Mutating a nanobody against ClpS

The target is the ATP-dependent Clp protease adapter protein ClpS from Prevotellaceae.

Target sequence: MAQGQTAVKERQDLEIKKPKRYQVLLHNDDVTPMEFVVDILYTCFFKAAEESNAIMLKAHREGKASVGIYSYDVAKSKVEKARRKIDKAKYPLEFTIEPV

Starting nanobody, numbered sequentially rather than by an antibody scheme: EVQLVESGGGLVQPGGSLRLSCAASGGTLSDYTLGWFRQAPGKEREFVAAIKWSDGSTAYADSVKGRFTISADNSKNTAYLQMNSLKPEDTAVYYCAKAGSFQPLDWGQGTLVTVSS

Structure prediction before any mutation:
């Protein structure tokens, strides 16, 4: 009796994703210049100039680099700010959010 | 050291066409991605199109897809931007530059395109 009700409730709970920590990934592309990437990392992700350069170089060398780890809402807010700047400049630069 | 000179700008009516050239000197373009960028008065510089010289792959800003075509001519060490179906919002100074995967830009001097009736 109680196991059956608990199992139904647990199935419903399993469909609701629990909050997790998320990383923001910067992806390399063939077009976007260094100066723009560094500006985005500084103004949107508040990375100091030296860390911004390191993240950008890692993404260039390895295809992608972690920018930081955040709650989902913070990651989404930062990526949306970056996307508004990217859309204005028309670059194909991409940031993604994935669970850690 | 490669130097880039843009040319081909001018006044054109809406719906018209124009071809821009980006000629290189002091080296070859064979190892570069070459990009076109533009800046309208009071606006930020924006990406227009790029070509990776080594394999000919191209990229375009969404606002110009289907209207602009970037190409390259190795024999003349020159890249071209064919601009068709021009609109007033295409009015800007156009720049070519060595572009690349997160590399520093090295701008040319620019060529003015004005689209006006």
């Amino acid at each position: 009796m109680a196991q059956g009700q608990t199992a139904v409730k647990e199935r419903q709970d399993l469909e609701i994703k629990k909050p997790k920590r998320y990383q923001v990934l910067l992806h390399n592309d063939d077009v976007t210049p260094m100066e723009f990437v560094v500006d985005i990392l500084y103004t949107c992700f508040f990375k100091a100039a030296e860390e911004s350069n390191a993240i950008m170089l890692k993404a260039h060398r390895e295809g992608k680099a972690s920018v930081g780890i955040y709650s989902y809402d913070v990651a989404k807010s930062k990526v949306e700010k970056a996307r508004r700047k990217i859309d204005k400049a028309k670059y194909p630069l991409e940031f993604t959010i994935e669970p850690v | 050291e490669v130097q880039l000179v843009e040319s081909g700008g001018g006044l054109v009516q809406p719906g018209g066409s124009l071809r821009l050239s980006c000629a290189a000197s002091g080296g070859t373009l064979s190892d570069y991605t070459l990009g076109w960028f533009r800046q309208a008065p009071g606006k930020e510089r924006e990406f227009v199109a790029a070509i990776k010289w080594s394999d000919g792959s191209t990229a375009y800003a969404d606002s110009v897809k289907g209207r602009f075509t970037i190409s390259a001519d190795n024999s003349k060490n020159t890249a071209y931007l064919q601009m068709n179906s021009l609109k007033p919002e295409d009015t800007a100074v156009y720049y070519c530059a060595k572009a690349g995967s997160f590399q520093p830009l090295d701008w040319g001097q620019g060529t003015l395109v004005t689209v006006s009736s």

All structures and binding effects described here are computed, not measured.

The first variant carries L105P in CDR3, where the leucine rests against target P33 and its backbone hydrogen-bonds to target E35. The mutation is predicted to harm binding. No reliable bound arrangement emerges, possibly because proline restricts the backbone and has no amide hydrogen to donate. The starting nanobody remains the template, the best design so far and the basis for the next variant.

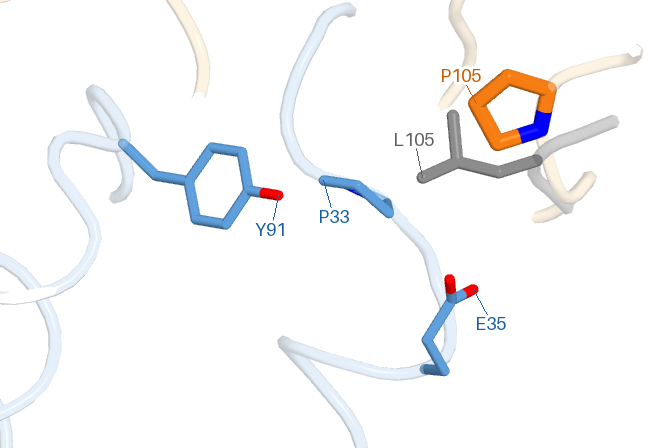
L105P near target P33, E35 and Y91, with the old side chain in gray, the new one in orange and target residues in blue. These views use one predicted model apiece and draw its polar contacts as dashes; only those that persist from model to model count as bonds in the text.

Next, A59L in CDR2 is paired with G100Y in CDR3. The alanine only grazes target V31, and the glycine skims the target loop from D30 to P33. Predicted binding improves, and this variant becomes the template. L59 meets target P92 and Y100 lies against target H60, while binder T33 and S101 gain packing and some CDR3 hydrogen bonds disappear. The larger side chains probably cover surface that was out of reach, though neither mutation can be credited alone.

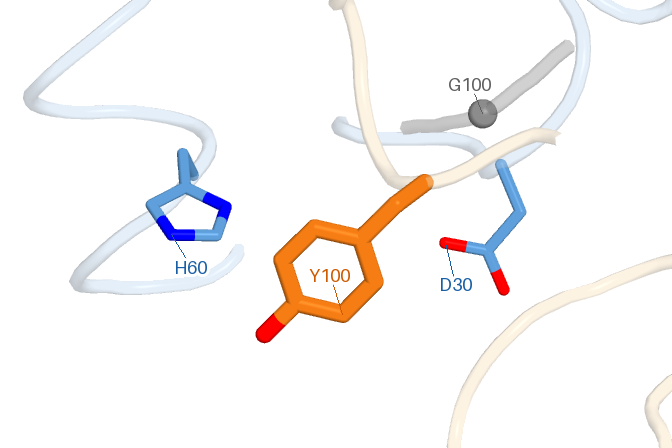
G100Y with target D30 and H60.

F102L alters a CDR3 ring nestled among target L26, N28, D29, T32, V37, M56 and L93. The change sharply decreases predicted affinity. The nanobody no longer has a convincing position on the target, which suggests that leucine, though hydrophobic, lacks the size and flat shape this pocket needs.

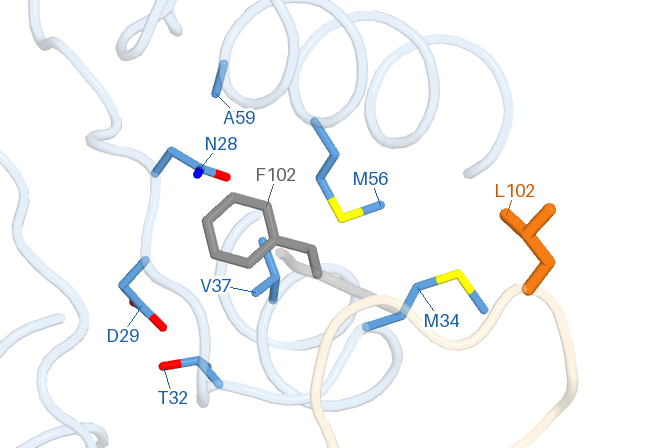
F102L overlaid on the template's pose, with target N28, D29, T32, M34, V37, M56 and A59.

S101A removes a hydroxyl from CDR3. The serine hydrogen-bonds to target N28 and H60, leans on that histidine, and bonds through its backbone to target D30. This variant is expected to bind better than the template, and replaces it. Alanine keeps the backbone bond and the histidine contact as the nanobody shifts. Binder E46 forms a salt bridge with target K90, and binder L59 and A99 reach target D29 and D30, respectively, while framework F37 and F47 lose contacts with target A89 to Y91. The hydroxyl's bonds appear dispensable, and giving them up may allow a better overall fit.

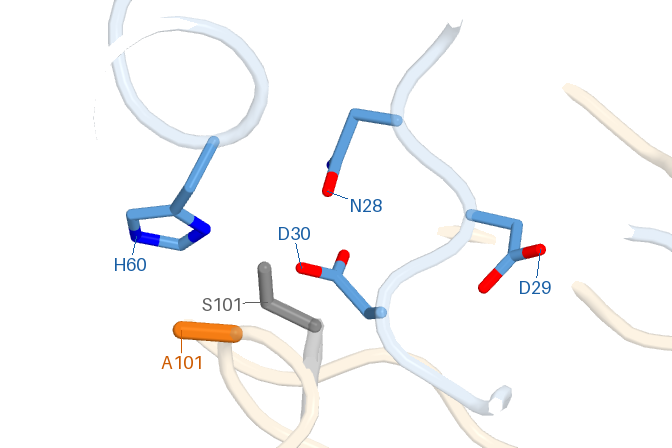
S101A with target N28, D29, D30 and H60.

Y100R replaces the tyrosine that now both presses against target H60 and hydrogen-bonds to it. The mutation is predicted to be very harmful to binding. The modelled complex is too uncertain to show new contacts, but a flexible, positively charged side chain is probably a poor substitute for a rigid phenol beside the histidine.

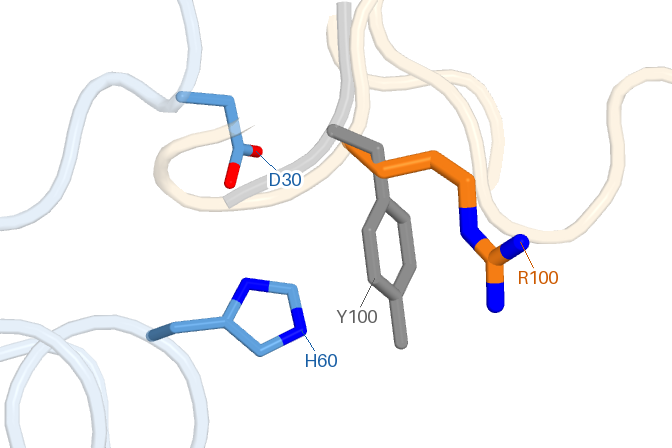
Y100R overlaid on the template's pose, with target D30 and H60.

F102V puts a small, branched residue in place of the ring, which in this template touches target N28, D30, T32, M34, V37 and M56. The phenylalanine's backbone also bonds to those of target D30 and M34. Computed binding falls steeply. No dependable complex forms in the prediction, plausibly because valine is too short to fill the pocket.

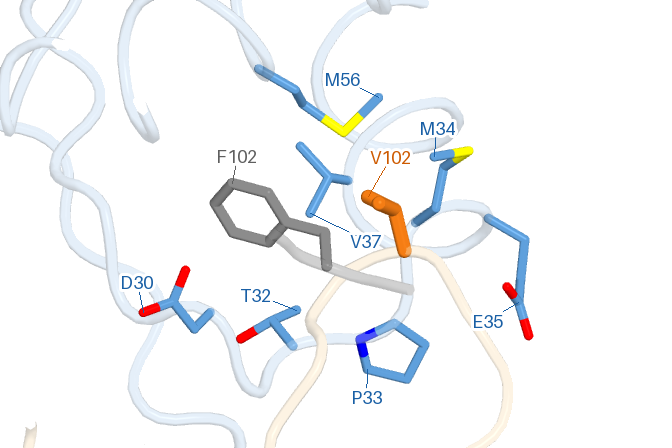
F102V overlaid on the template's pose, with target D30, T32, P33, M34, E35, V37 and M56.

Y100S exchanges the tyrosine against target H60 for a smaller residue that also bears a hydroxyl. The change greatly lowers modelled affinity. Serine only brushes target D30 and T32, and the nanobody moves, losing its T33 contacts with target D30 and its salt bridge to target K90. A hydroxyl alone seems insufficient without the ring that carries it out to the histidine.

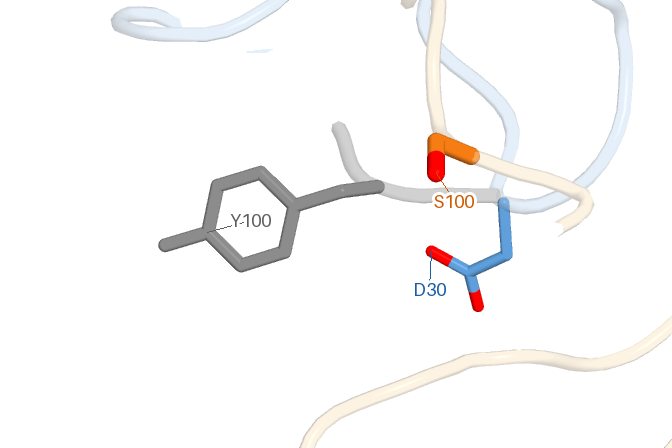
Y100S beside target D30, with the template overlaid on the variant's pose.

L59R and Y100E together introduce charges where the leucine touches target D29 and the tyrosine engages target H60. The variant is predicted to bind far worse than the template. Arginine near aspartate and glutamate near histidine look complementary on paper, yet no trustworthy placement results. Losing the tyrosine could be enough, given the other substitutions there, so the effect of L59R is unknown.

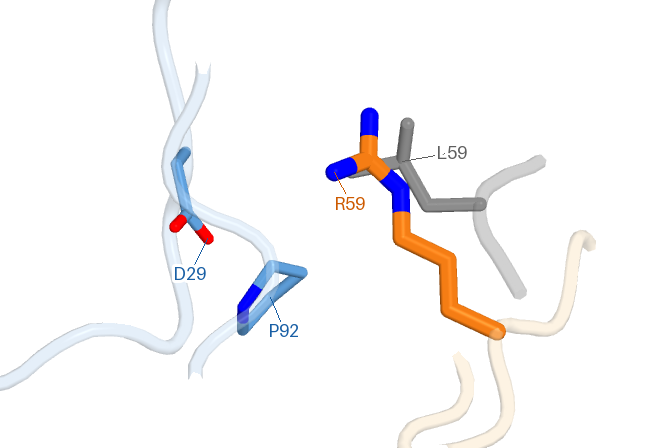
L59R with target D29 and P92.

F102Y adds a hydroxyl to the ring seated among target N28, T32, M34, V37 and M56. The computed effect on binding is strongly harmful. Tyrosine nevertheless keeps the packing and backbone bonds, and adds hydrogen bonds to target N28 and the backbone of target D29. The contacts do not explain the loss. One possibility is that stripping water from the hydroxyl costs more than its new bonds repay.

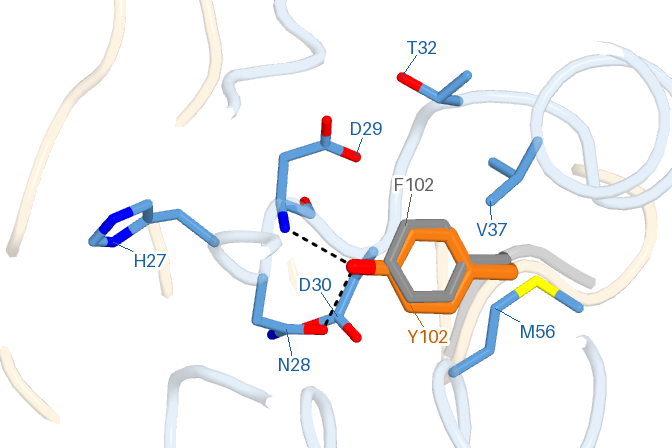
F102Y with target H27, N28, D29, D30, T32, V37 and M56.

T33K in CDR1 comes with L59S in CDR2. The threonine sits against target D30 and hydrogen-bonds to it, while the leucine contacts target D29. Predicted binding is much reduced, and the nanobody's placement becomes uncertain. Lysine may be too long to reproduce the threonine's close fit despite its favorable charge, and serine offers less packing surface, but the two effects cannot be separated.

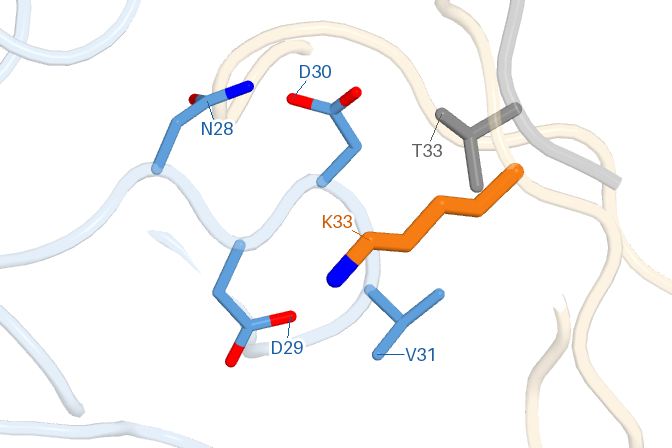
T33K with target N28, D29, D30 and V31.

Q103L changes a CDR3 glutamine that makes only glancing contact with target D30 and M34. It substantially decreases expected affinity. Leucine itself hardly reaches target P33 and M34, but the nanobody shifts, losing the salt bridge to target K90, the L59 contact with target D29 and the Y100 hydrogen bond to target H60. A residue with little direct contact may still help set the loop's shape.

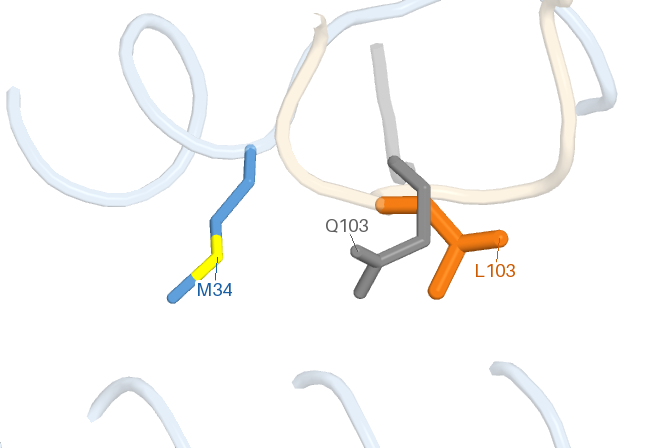
Q103L beside target M34.

A99M and L105A alter both flanks of CDR3, where the alanine touches target D30 and V31 and the leucine now also rests on V31. The modelled variant binds much worse than the template. Methionine retains only the V31 contact, A105 has no consistent partner, and the repositioned nanobody loses its T33 hydrogen bond and E46 salt bridge. Crowding at position 99, lost packing at 105, or both could be responsible.

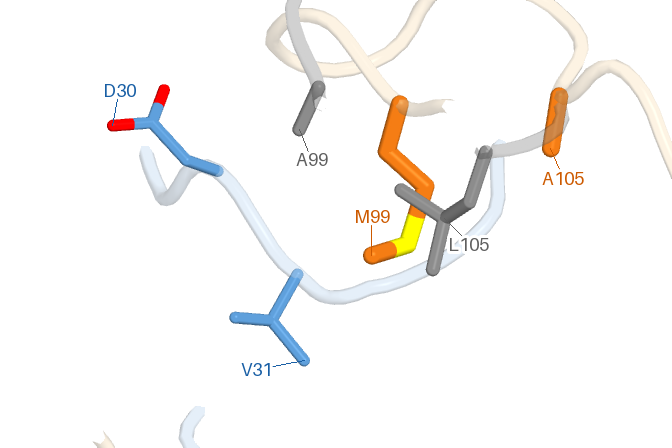
A99M and L105A with target D30 and V31.

L105F places an aromatic ring where the leucine meets target V31. The mutation is predicted to be detrimental to binding. Phenylalanine spreads across target V31, T32 and P33, but the nanobody again moves and gives up its T33 hydrogen bond and E46 salt bridge. Broader local packing apparently fails to offset the disruption elsewhere.

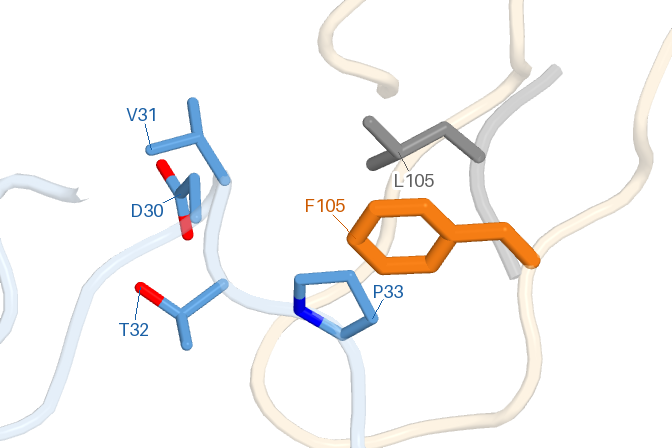
L105F with target D30, V31, T32 and P33.

A101N introduces an amide where the alanine lies against target H60 and bonds through its backbone to target D30. Predicted binding is essentially unchanged, so the template keeps alanine. Asparagine preserves both interactions, suggesting that this position has some latitude as long as the backbone stays in place.

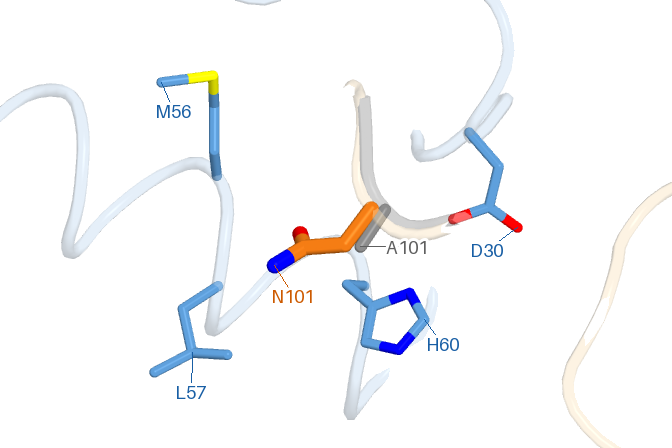
A101N with target D30, M56, L57 and H60.

F102I substitutes a branched aliphatic side chain for the ring held by target M34, V37, M56 and their neighbors. The change greatly decreases computed affinity. As with leucine and valine, no well-defined complex results, so hydrophobicity without the ring's shape appears inadequate.

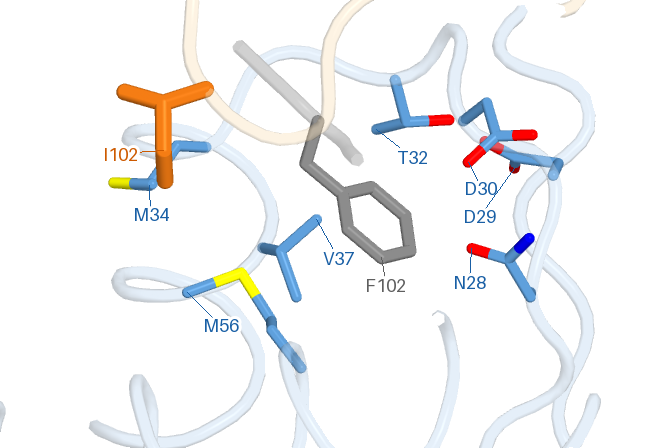
F102I overlaid on the template's pose, with target N28, D29, D30, T32, M34, V37 and M56.

P104I replaces a CDR3 proline that has no persistent contact with the target in this template. The variant is predicted to bind far better and becomes the template. Isoleucine only grazes target V31, but neighboring binder Q103 gains a hydrogen bond between its backbone and that of target D30, while binder F102 stops packing against that aspartate. The likely benefit is indirect: removing proline's constraint may let the loop align better with the target backbone.

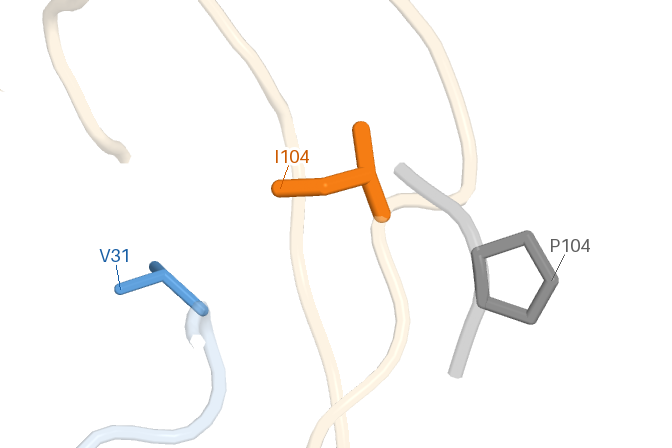
P104I beside target V31.

The best design overall combines A59L, G100Y, S101A and P104I. It is predicted to bind far better than the starting nanobody, and its interface is modelled with confidence.

Final sequence: EVQLVESGGGLVQPGGSLRLSCAASGGTLSDYTLGWFRQAPGKEREFVAAIKWSDGSTLYADSVKGRFTISADNSKNTAYLQMNSLKPEDTAVYYCAKAYAFQILDWGQGTLVTVSS

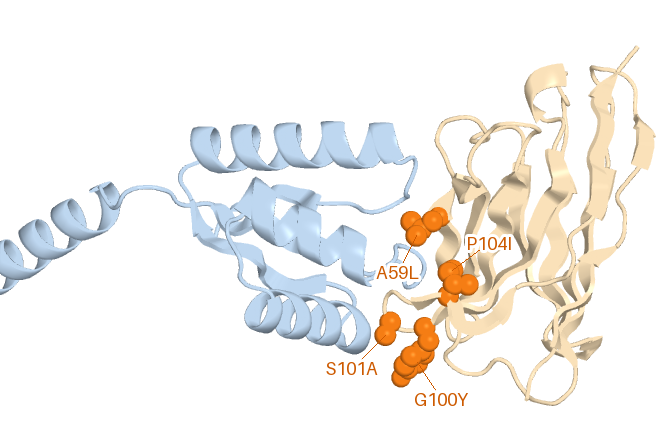
The whole final complex, with the target in pale blue, the nanobody in pale orange and the side chains that differ from the start as orange spheres.

The predictions favor a binder that anchors a phenylalanine at position 102 among target N28, T32, M34, V37 and M56, with the backbone of binder residues 101 to 103 hydrogen-bonding to target D30 and M34. Beside target H60, they favor tyrosine at 100 and either alanine or asparagine at 101. At 104, isoleucine is preferred to proline, probably for the loop shape it allows.

Around this core, the favored design holds the target's D29 to V31 stretch with compact T33 and A99, the leucine at 59, and framework F37 and F47, while its acidic E46 pairs with target K90. Glutamine at 103 and leucine at 105 are worth keeping. The predictions argue against aliphatic residues or tyrosine at 102, arginine or serine at 100, leucine at 103, and proline or phenylalanine at 105. They also give no support to adding a charge merely because an opposite one is near, or to gaining local packing at the expense of the polar contacts with target D30, H60 and K90.